# Designing a minibinder against thiamine-phosphate synthase

Let us begin with a leucine. It sits on a helix of our target, thiamine-phosphate synthase from Pseudomonadota, and presents a greasy side chain among threonines, glutamines and alanines. Facing it is a 73-residue minibinder. Every structure and outcome we discuss is computed, and none rests on a binding measurement.

Here is the target: MNNSFLQLMLVTNKHNIPTDAYLQFVEACLKAGVTSVQLREKSLQLKQFLQFGQSLKYLLDSYNVPLIVNDQLEACIKLKANGIHLGQSDTPITTARAALGPDKIIGLSVNTITEAQNAQTYSQSIDYIGVGPIFPTNNKPNVQTVWGLTGLTQVALLSSLPIVAIGGIDTDNAASVMRAGATGIAAIGLFHNAQDPFLITKNLITIITKANQ

And here is the starting binder: MREAKARRFLRKKYRLYRRFFGEGLSRAEAQRRFRELILEFRPFGAFDPDDPEEARAFEAFVRDPAFFALDLD

Predicted complex (target, then binder):
């Protein structure tokens, strides 16, 4: 599987925005160059999650952009999503691979060097690792331990898996994140807080593409 | 075959190392410090997780003094 879908990943944060309006926002980012979307909506009940997910899947299919479901294996299957992204305490990798088959994308978040090393033993079963937060951010209100550029590079030096970096990344620091060894960047607030989501996305993918040259 | 795979892996990681850590270092010093990091982090399972003997051969390759004769730039 090529890694182009990792270049720029939008993580959803629909909140209370009506579905049609939210999909217009997502479509602006798709037109600007988002390469994958992760459906992450912790507050939606399963029925609402699937209804929104189906609408999102239809939109993404028209741009040939993969949908990655956060955590929920059943939803990934029901939506016929292109993949799943897992945390350390979520569905085990072996269970997810068995249920999804050999062709679906599986990503794994790692929080420590030890977890990054352990992830390498699954390199035939997962497609990428997520490393974050890189910089301080308010989008995850938990205790904030940050990797920094040094930590990101340490993971990149040990990893055979491509890395998606997330957390506190914006157009001012994205180039440094790519130089530190990230394959791509995922973001939440960068897209959702922008005055012009199309323009910020276009600028960000330009920086990422230059760094990958 | 094993040497070609090991060389490709090392060149990829060395280019990353030079970009981030190696500013201002001579080629010899950068390569020496890079080797120390590779041995410290022990990415040998990441090199080939399906073949433990290849990982061991890679470690032996990195530990061999001939490592310093490699052109990793």
């Amino acid at each position: 599987m090529n890694n182009s879908f990792l270049q720029l990943m939008l993580v959803t944060n629909k909140h209370n925005i009506p579905t049609d309006a939210y999909l217009q926002f997502v479509e602006a980012c798709l037109k600007a160059g988002v390469t994958s979307v992760q459906l992450r909506e912790k507050s939606l009940q399963l029925k609402q999650f699937l209804q929104f997910g189906q609408s999102l899947k239809y939109l993404l299919d028209s741009y040939n952009v993969p949908l990655i479901v956060n955590d929920q294996l059943e939803a990934c299957i029901k939506l016929k999503a292109n993949g799943i992204h897992l945390g350390q305490s979520d569905t085990p990798i072996t269970t997810a691979r068995a249920a999804l088959g050999p062709d679906k994308i599986i990503g794994l978040s790692v929080n420590t060097i030890t977890e990054a090393q352990n992830a390498q033993t699954y390199s035939q079963s997962i497609d990428y690792i997520g490393v974050g937060p890189i910089f301080p951010t308010n989008n995850k209100p938990n205790v904030q331990t940050v990797w920094g550029l040094t930590g990101l590079t340490q993971v990149a030096l040990l990893s055979s898996l491509p890395i998606v970096a997330i957390g506190g990344i914006d157009t001012d620091n994205a180039a440094s994140v790519m130089r530190a060894g990230a394959t791509g960047i995922a973001a939440i607030g960068l897209f959702h807080n922008a005055q012009d989501p199309f323009l910020i996305t276009k600028n960000l993918i330009t920086i990422i593409t230059k760094a990958n040259q | 075959m094993r040497e070609a795979k090991a060389r490709r892996f090392l060149r990829k990681k060395y280019r990353l190392y030079r970009r981030f850590f190696g500013e201002g270092l001579s080629r010899a010093e950068a390569q020496r410090r890079f080797r120390e990091l590779i041995l410290e982090f022990r990415p040998f399972g990441a090199f080939d997780p399906d073949d433990p003997e290849e990982a061991r051969a890679f470690e032996a390759f990195v530990r061999d003094p001939a490592f310093f004769a490699l052109d990793l730039d």

That leucine is L157. Like every residue numbered above 100 here, it belongs to the target; lower numbers belong to the binder. The binder's first helix lies against L149, T150, T153, A156, L157, R179 and A180. Its second helix and the following loop reach Q117, Q120, Q124, Q154 and L158. Each trial modifies the best design so far, which we call the working design.

## Trial 1: L16I

L16, on the binder's first helix, nestles against T153, A156, L157 and A180. We replace it with its isomer, isoleucine.

The modelled interface deteriorates, and we keep the starting design. The variant has no reliable placement on the target, so we cannot read its contacts. Isoleucine branches right beside the backbone, which may suit this spot less well than leucine's more distant fork.

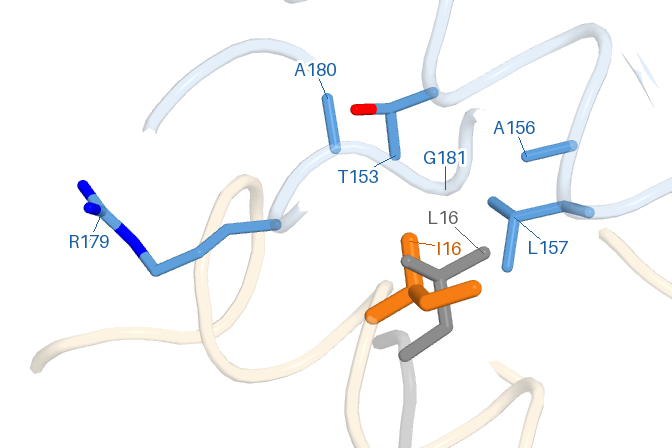
L16I is shown with T153, A156, L157 and A180, with the old side chain gray, the new one orange and target residues blue. The close-ups each come from a single predicted structure, whose polar contacts are dashed; only those that persist from model to model count as bonds in the text.

## Trial 2: Y17F/P43I

Y17 on the first helix only grazes L157, while P43 in the loop rests on L158. They become phenylalanine and isoleucine.

The predicted effect is neutral, so the working design stays. F17 now leans on L157, and I43 reaches both L157 and L158. Extra hydrophobic contact evidently does not guarantee a gain.

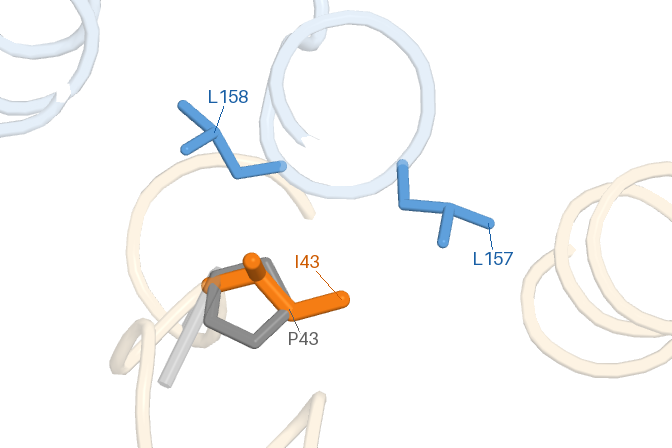
P43I is shown beside target residues L157 and L158.

## Trial 3: K13N/P49H

K13, on the first helix, lies along L157 and hydrogen-bonds to the backbone of A156 and S159. The loop residue P49 brushes Q120, S123 and Q124. In come asparagine and histidine.

The modelled interface deteriorates sharply, leaving no trustworthy pose, and the pair is dropped. Asparagine is probably too short to reach where lysine does, though losing the proline could also loosen the loop.

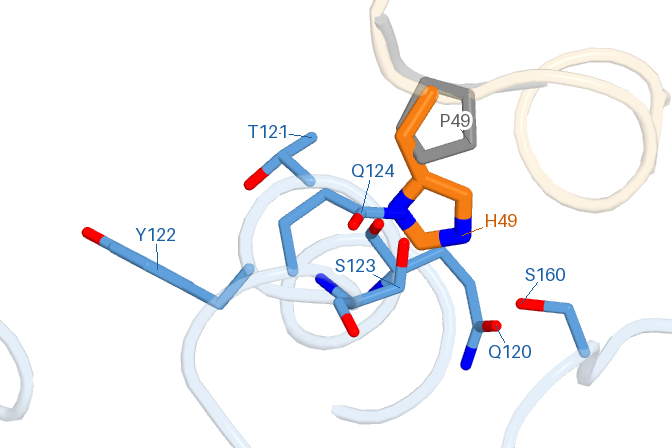
P49H is shown near Q120, S123 and Q124, with the variant laid onto the earlier design's pose.

## Trial 4: F41L

Now to the second helix, where F41 presses against Q154 and L158 and its backbone hydrogen-bonds to Q117. We try leucine alone.

The predicted effect is strongly positive, and F41L enters the working design. L41 retains those contacts and adds I113 and L157, although a hydrogen bond from the binder's D50 to Q124 disappears. The likely reason is shape: a compact, forked side chain can settle among the target's aliphatic residues more snugly than a flat ring.

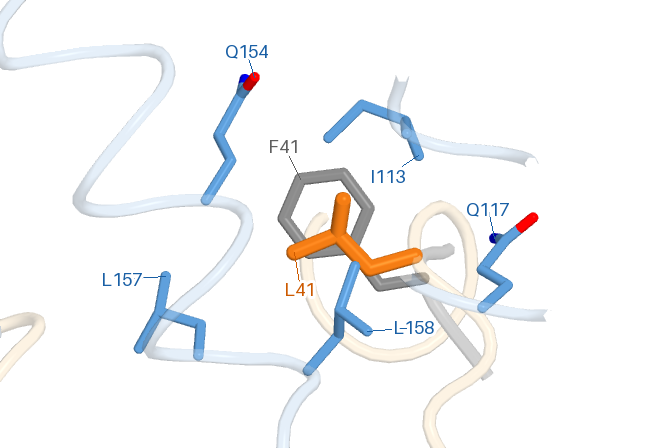
F41L is shown among I113, Q117, Q154, L157 and L158.

## Trial 5: K13L/G45H

Leucine replaces K13, with its hydrogen bonds to A156 and S159 and its contact with L157. Histidine replaces G45, a loop residue with no lasting target contact.

Here the effect is predicted to be strongly negative, and neither change is kept. The binder's position becomes uncertain. Leucine's side chain cannot donate hydrogen bonds, and the loop may also need glycine's flexibility; this trial cannot separate the two.

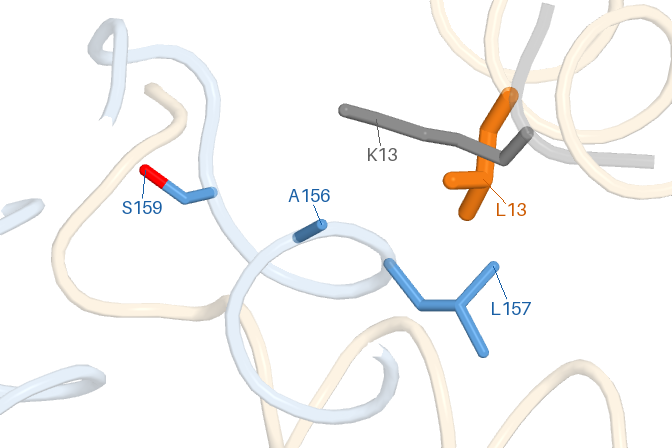
K13L is shown near A156, L157 and S159, with the variant laid onto the earlier design's pose.

## Trial 6: F21L/A46Y

F21 on the first helix covers T150 and T153, and the loop's A46 now sits against S160. They become leucine and tyrosine.

We see a large deterioration in the modelled interface and discard both. L21 reaches only T153, while Y46 leaves S160 and merely skims L157. Elsewhere, F20 trades T150 for R179, L41 loses Q154, and P43 loses L158. Such scattered differences suggest that the binder has shifted, perhaps to accommodate the bulky tyrosine.

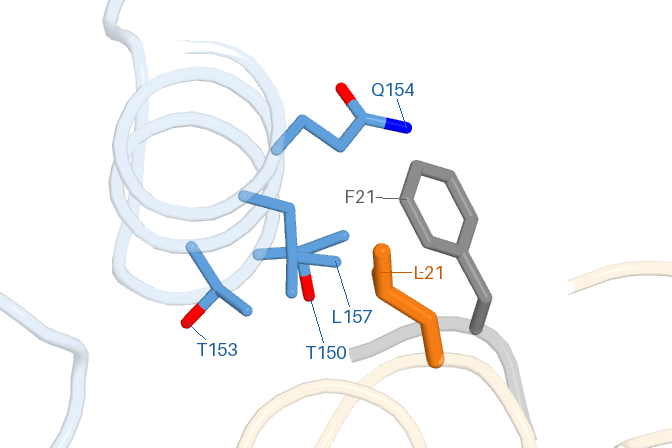
F21L is shown near T150 and T153, with the old binder laid onto the new pose.

## Trial 7: K13M/F20A

Methionine takes over from K13, the partner of A156, L157 and S159. Alanine replaces F20, which spreads from the first helix across L149, T150, T153 and A180.

The modelled interface deteriorates badly, so the working design stands. M13 still lies on L157 but makes neither backbone hydrogen bond, and A20 touches only T153. Either the missing polar anchor or the uncovered surface could be responsible.

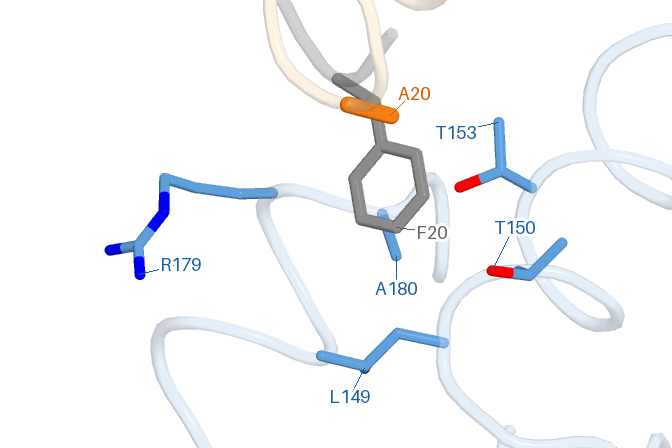
F20A is shown with L149, T150, T153 and A180.

## Trial 8: R42Q/P43W

These changes are neighbors in the loop, where R42 has only a glancing contact with Q117 and P43 rests on L158.

Their predicted effect is strongly negative, and we leave them behind. Q42 remains marginal at Q117. W43 contacts L157 and L158, but L41 loses its hold on L157. Possibly the large indole crowds out a leucine that already fits, although the lost arginine may matter too.

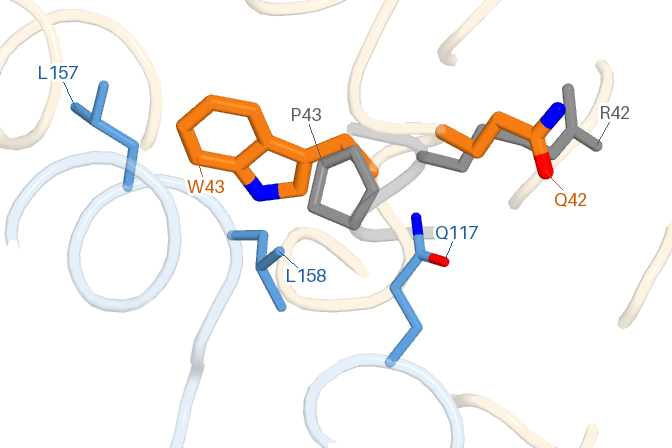
R42Q/P43W is shown with Q117, L157 and L158.

## Trial 9: F20M/L41N

Methionine replaces the ring that covers L149, T150, T153 and A180. Asparagine replaces L41, which sits among I113, Q154, L157 and L158 and bonds through its backbone to Q117.

The modelled interface deteriorates, and the pair is set aside. M20 keeps T153 and A180. N41 keeps only L158 and loses the hydrogen bond, while the binder's F44 picks up Q120. A polar amide seems poorly matched to this largely hydrophobic patch, but both positions have given up contacts.

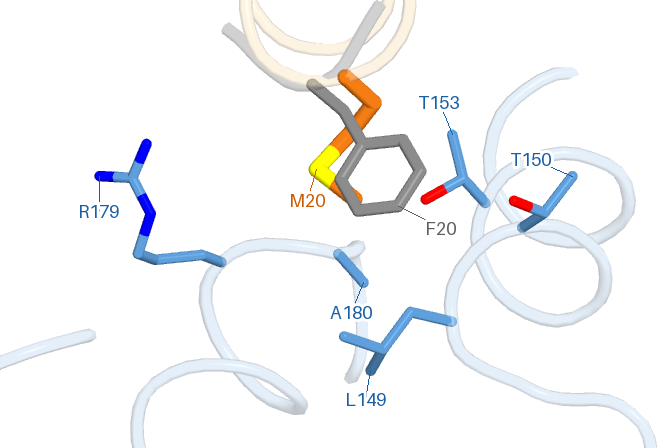
F20M is shown with L149, T150, T153 and A180.

## Trial 10: F20M/F21L

This time both adjacent phenylalanines change. F20 lies over L149, T150, T153 and A180, and F21 over T150 and T153.

The modelled interface improves, and both changes join the working design. M20 contacts T153, R179 and A180, while L21 contacts T153. Less of the target is touched, so the gain may come from fit, with flexible methionine following the surface toward R179. Each change has already appeared in an unfavorable pair, which warns us against judging a residue by its company.

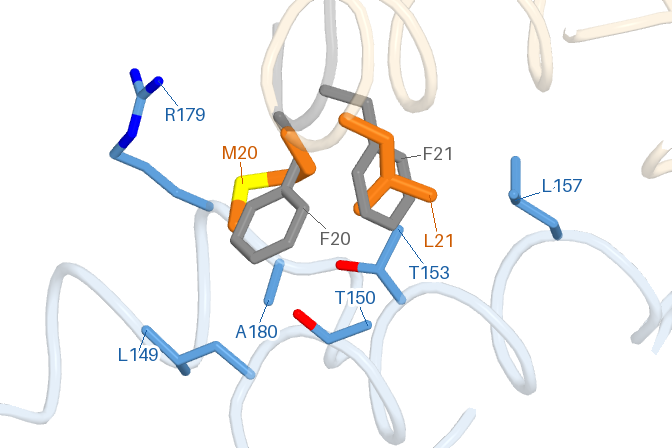
F20M/F21L is shown with T150, T153, R179 and A180.

## Trial 11: R19Y

R19 on the first helix lies against R179 and hydrogen-bonds to its backbone, bringing two positive charges close together. We substitute tyrosine.

The predicted effect is negative, and large. No dependable pose emerges, and R19 stays. Arginine's reach and backbone hydrogen bond probably outweigh any repulsion between the like charges.

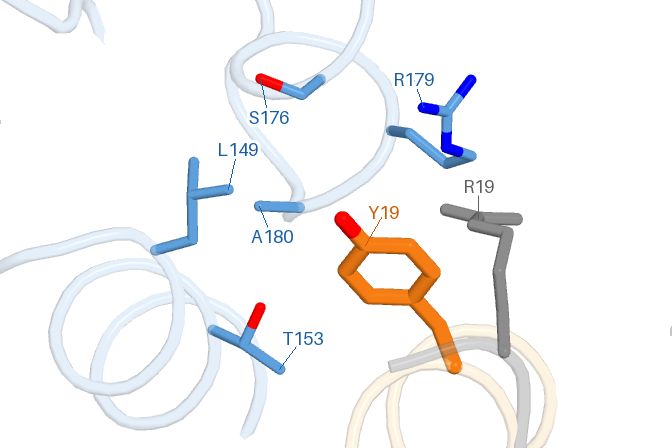
R19Y is shown near R179 and A180.

## Trial 12: A69R

A69, on the binder's fourth helix, makes no steady contact with the target. It becomes arginine.

The modelled interface deteriorates severely, the binder can no longer be placed with assurance, and we keep alanine. Target contacts do not explain this. A long, charged side chain might disturb the binder's own fold.

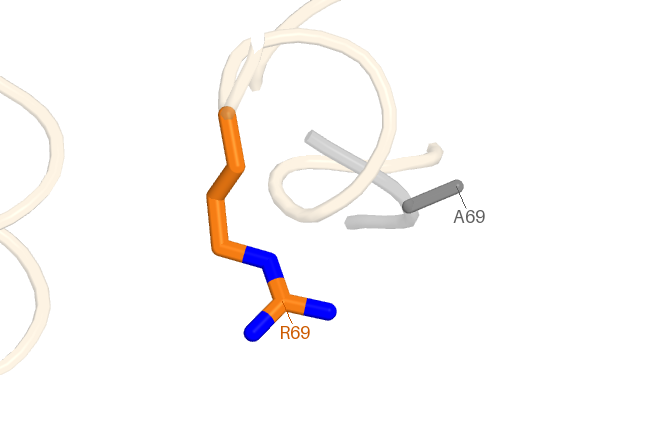
A69R is shown with the variant laid onto the earlier design's pose and no target residue close enough to draw.

## Trial 13: L16I/R42F

L16 now touches G181 as well as T153, A156, L157 and A180, while R42 just brushes Q117. We introduce isoleucine and phenylalanine.

The predicted effect is strongly negative, and neither is adopted. Again the pose is unresolved. L16I was unfavorable alone, making it a plausible contributor, but we cannot say what F42 adds.

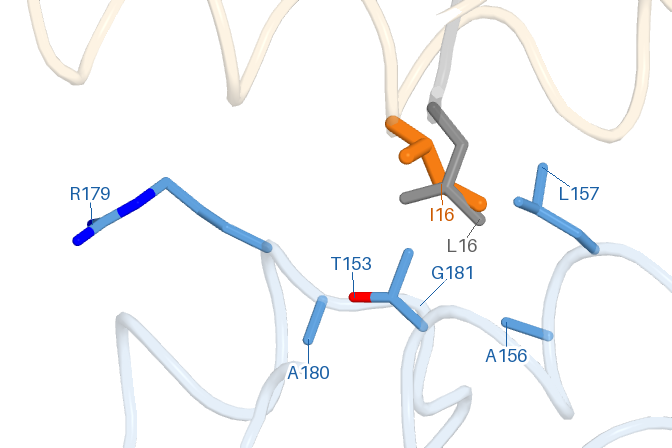
L16I is shown with T153, A156, L157, A180 and G181.

## Trial 14: L16I/F47H

The same change at L16, amid T153, A156, L157, A180 and G181, is paired with histidine at F47, a loop position with no persistent target contact.

The modelled interface deteriorates, leaving the working design as it is. This time we can inspect the contacts: I16 retains only L157, H47 stays clear of the target, and M20 gains L149. That supports the idea that isoleucine cannot fill the space leucine occupies.

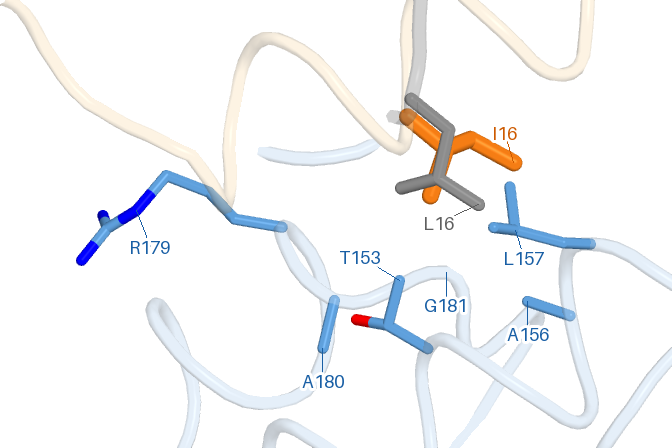
L16I is shown beside L157 and its neighbors T153, A156, A180 and G181.

## Trial 15: A6F/L21F

Both positions lie on the first helix. A6 has no regular contact with the target, and L21 touches T153. Each becomes phenylalanine.

The predicted effect is positive, and we carry both forward. F21 regains T150 alongside T153, and the backbone of A46 forms a hydrogen bond to S160. F6 remains off the interface. The restored ring may complement M20, or F6 may steady the binder internally; neither is tested alone.

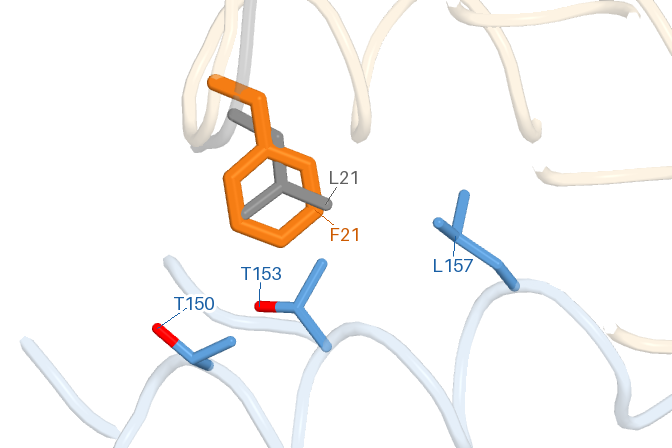
L21F is shown with T150, T153 and L157.

## Trial 16: K13Q

We change only K13, which rests on L157 and bonds to the backbone of A156 and S159. Glutamine offers an uncharged hydrogen-bond donor.

The modelled interface deteriorates greatly, so lysine remains. Q13 still lies on L157 and bonds to the backbone of A156, but its other hydrogen bond goes to the backbone of L157 instead of S159. Lysine's length and charge probably suit the carbonyls at this helix end, which fits the poor showing of the asparagine, leucine and methionine variants too.

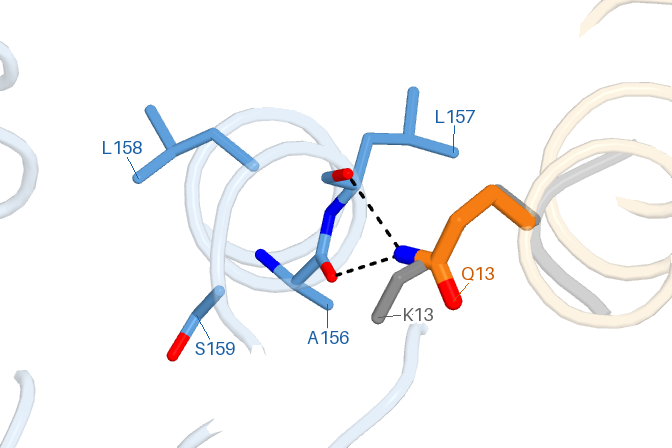
K13Q is shown with A156, L157 and S159.

## What this target wants

The best design comes from trial 15 and differs from the start by A6F/F20M/F41L. Its modelled interface is greatly improved and is predicted with confidence.

Its sequence is: MREAKFRRFLRKKYRLYRRMFGEGLSRAEAQRRFRELILELRPFGAFDPDDPEEARAFEAFVRDPAFFALDLD

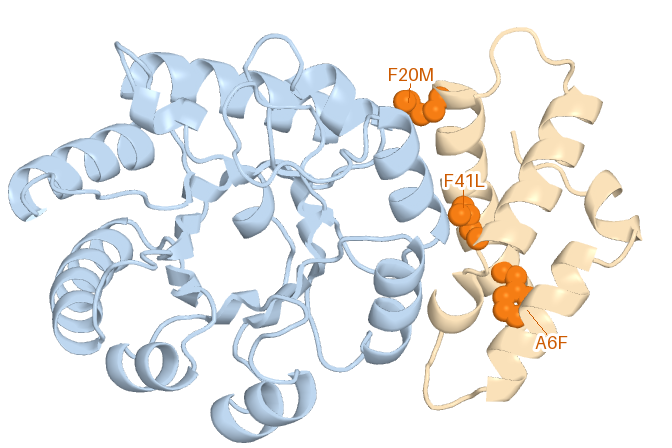
The final complex is shown with the target pale blue, the binder pale orange and side chains that differ from the start as orange spheres.

The predictions favor a closely fitted hydrophobic surface around the target's L157. On the binder, that means leucine at 16, against T153, A156, L157 and A180, and leucine at 41, among I113, Q154, L157 and L158. Y17 and L37 also touch L157. Methionine at 20 with phenylalanine at 21 covers the stretch around T150, T153 and A180 in the best design, though their individual contributions remain uncertain, as does that of F6.

Beside this surface, the predictions favor long, positively charged side chains that reach the target's backbone: K13 to A156 and S159, and R19 to R179.

They argue against isoleucine at 16, replacing either polar anchor, and arginine at 69. More tentatively, since these changes came in pairs, they disfavor alanine at 20, asparagine at 41, and large aromatics at loop positions 43 and 46.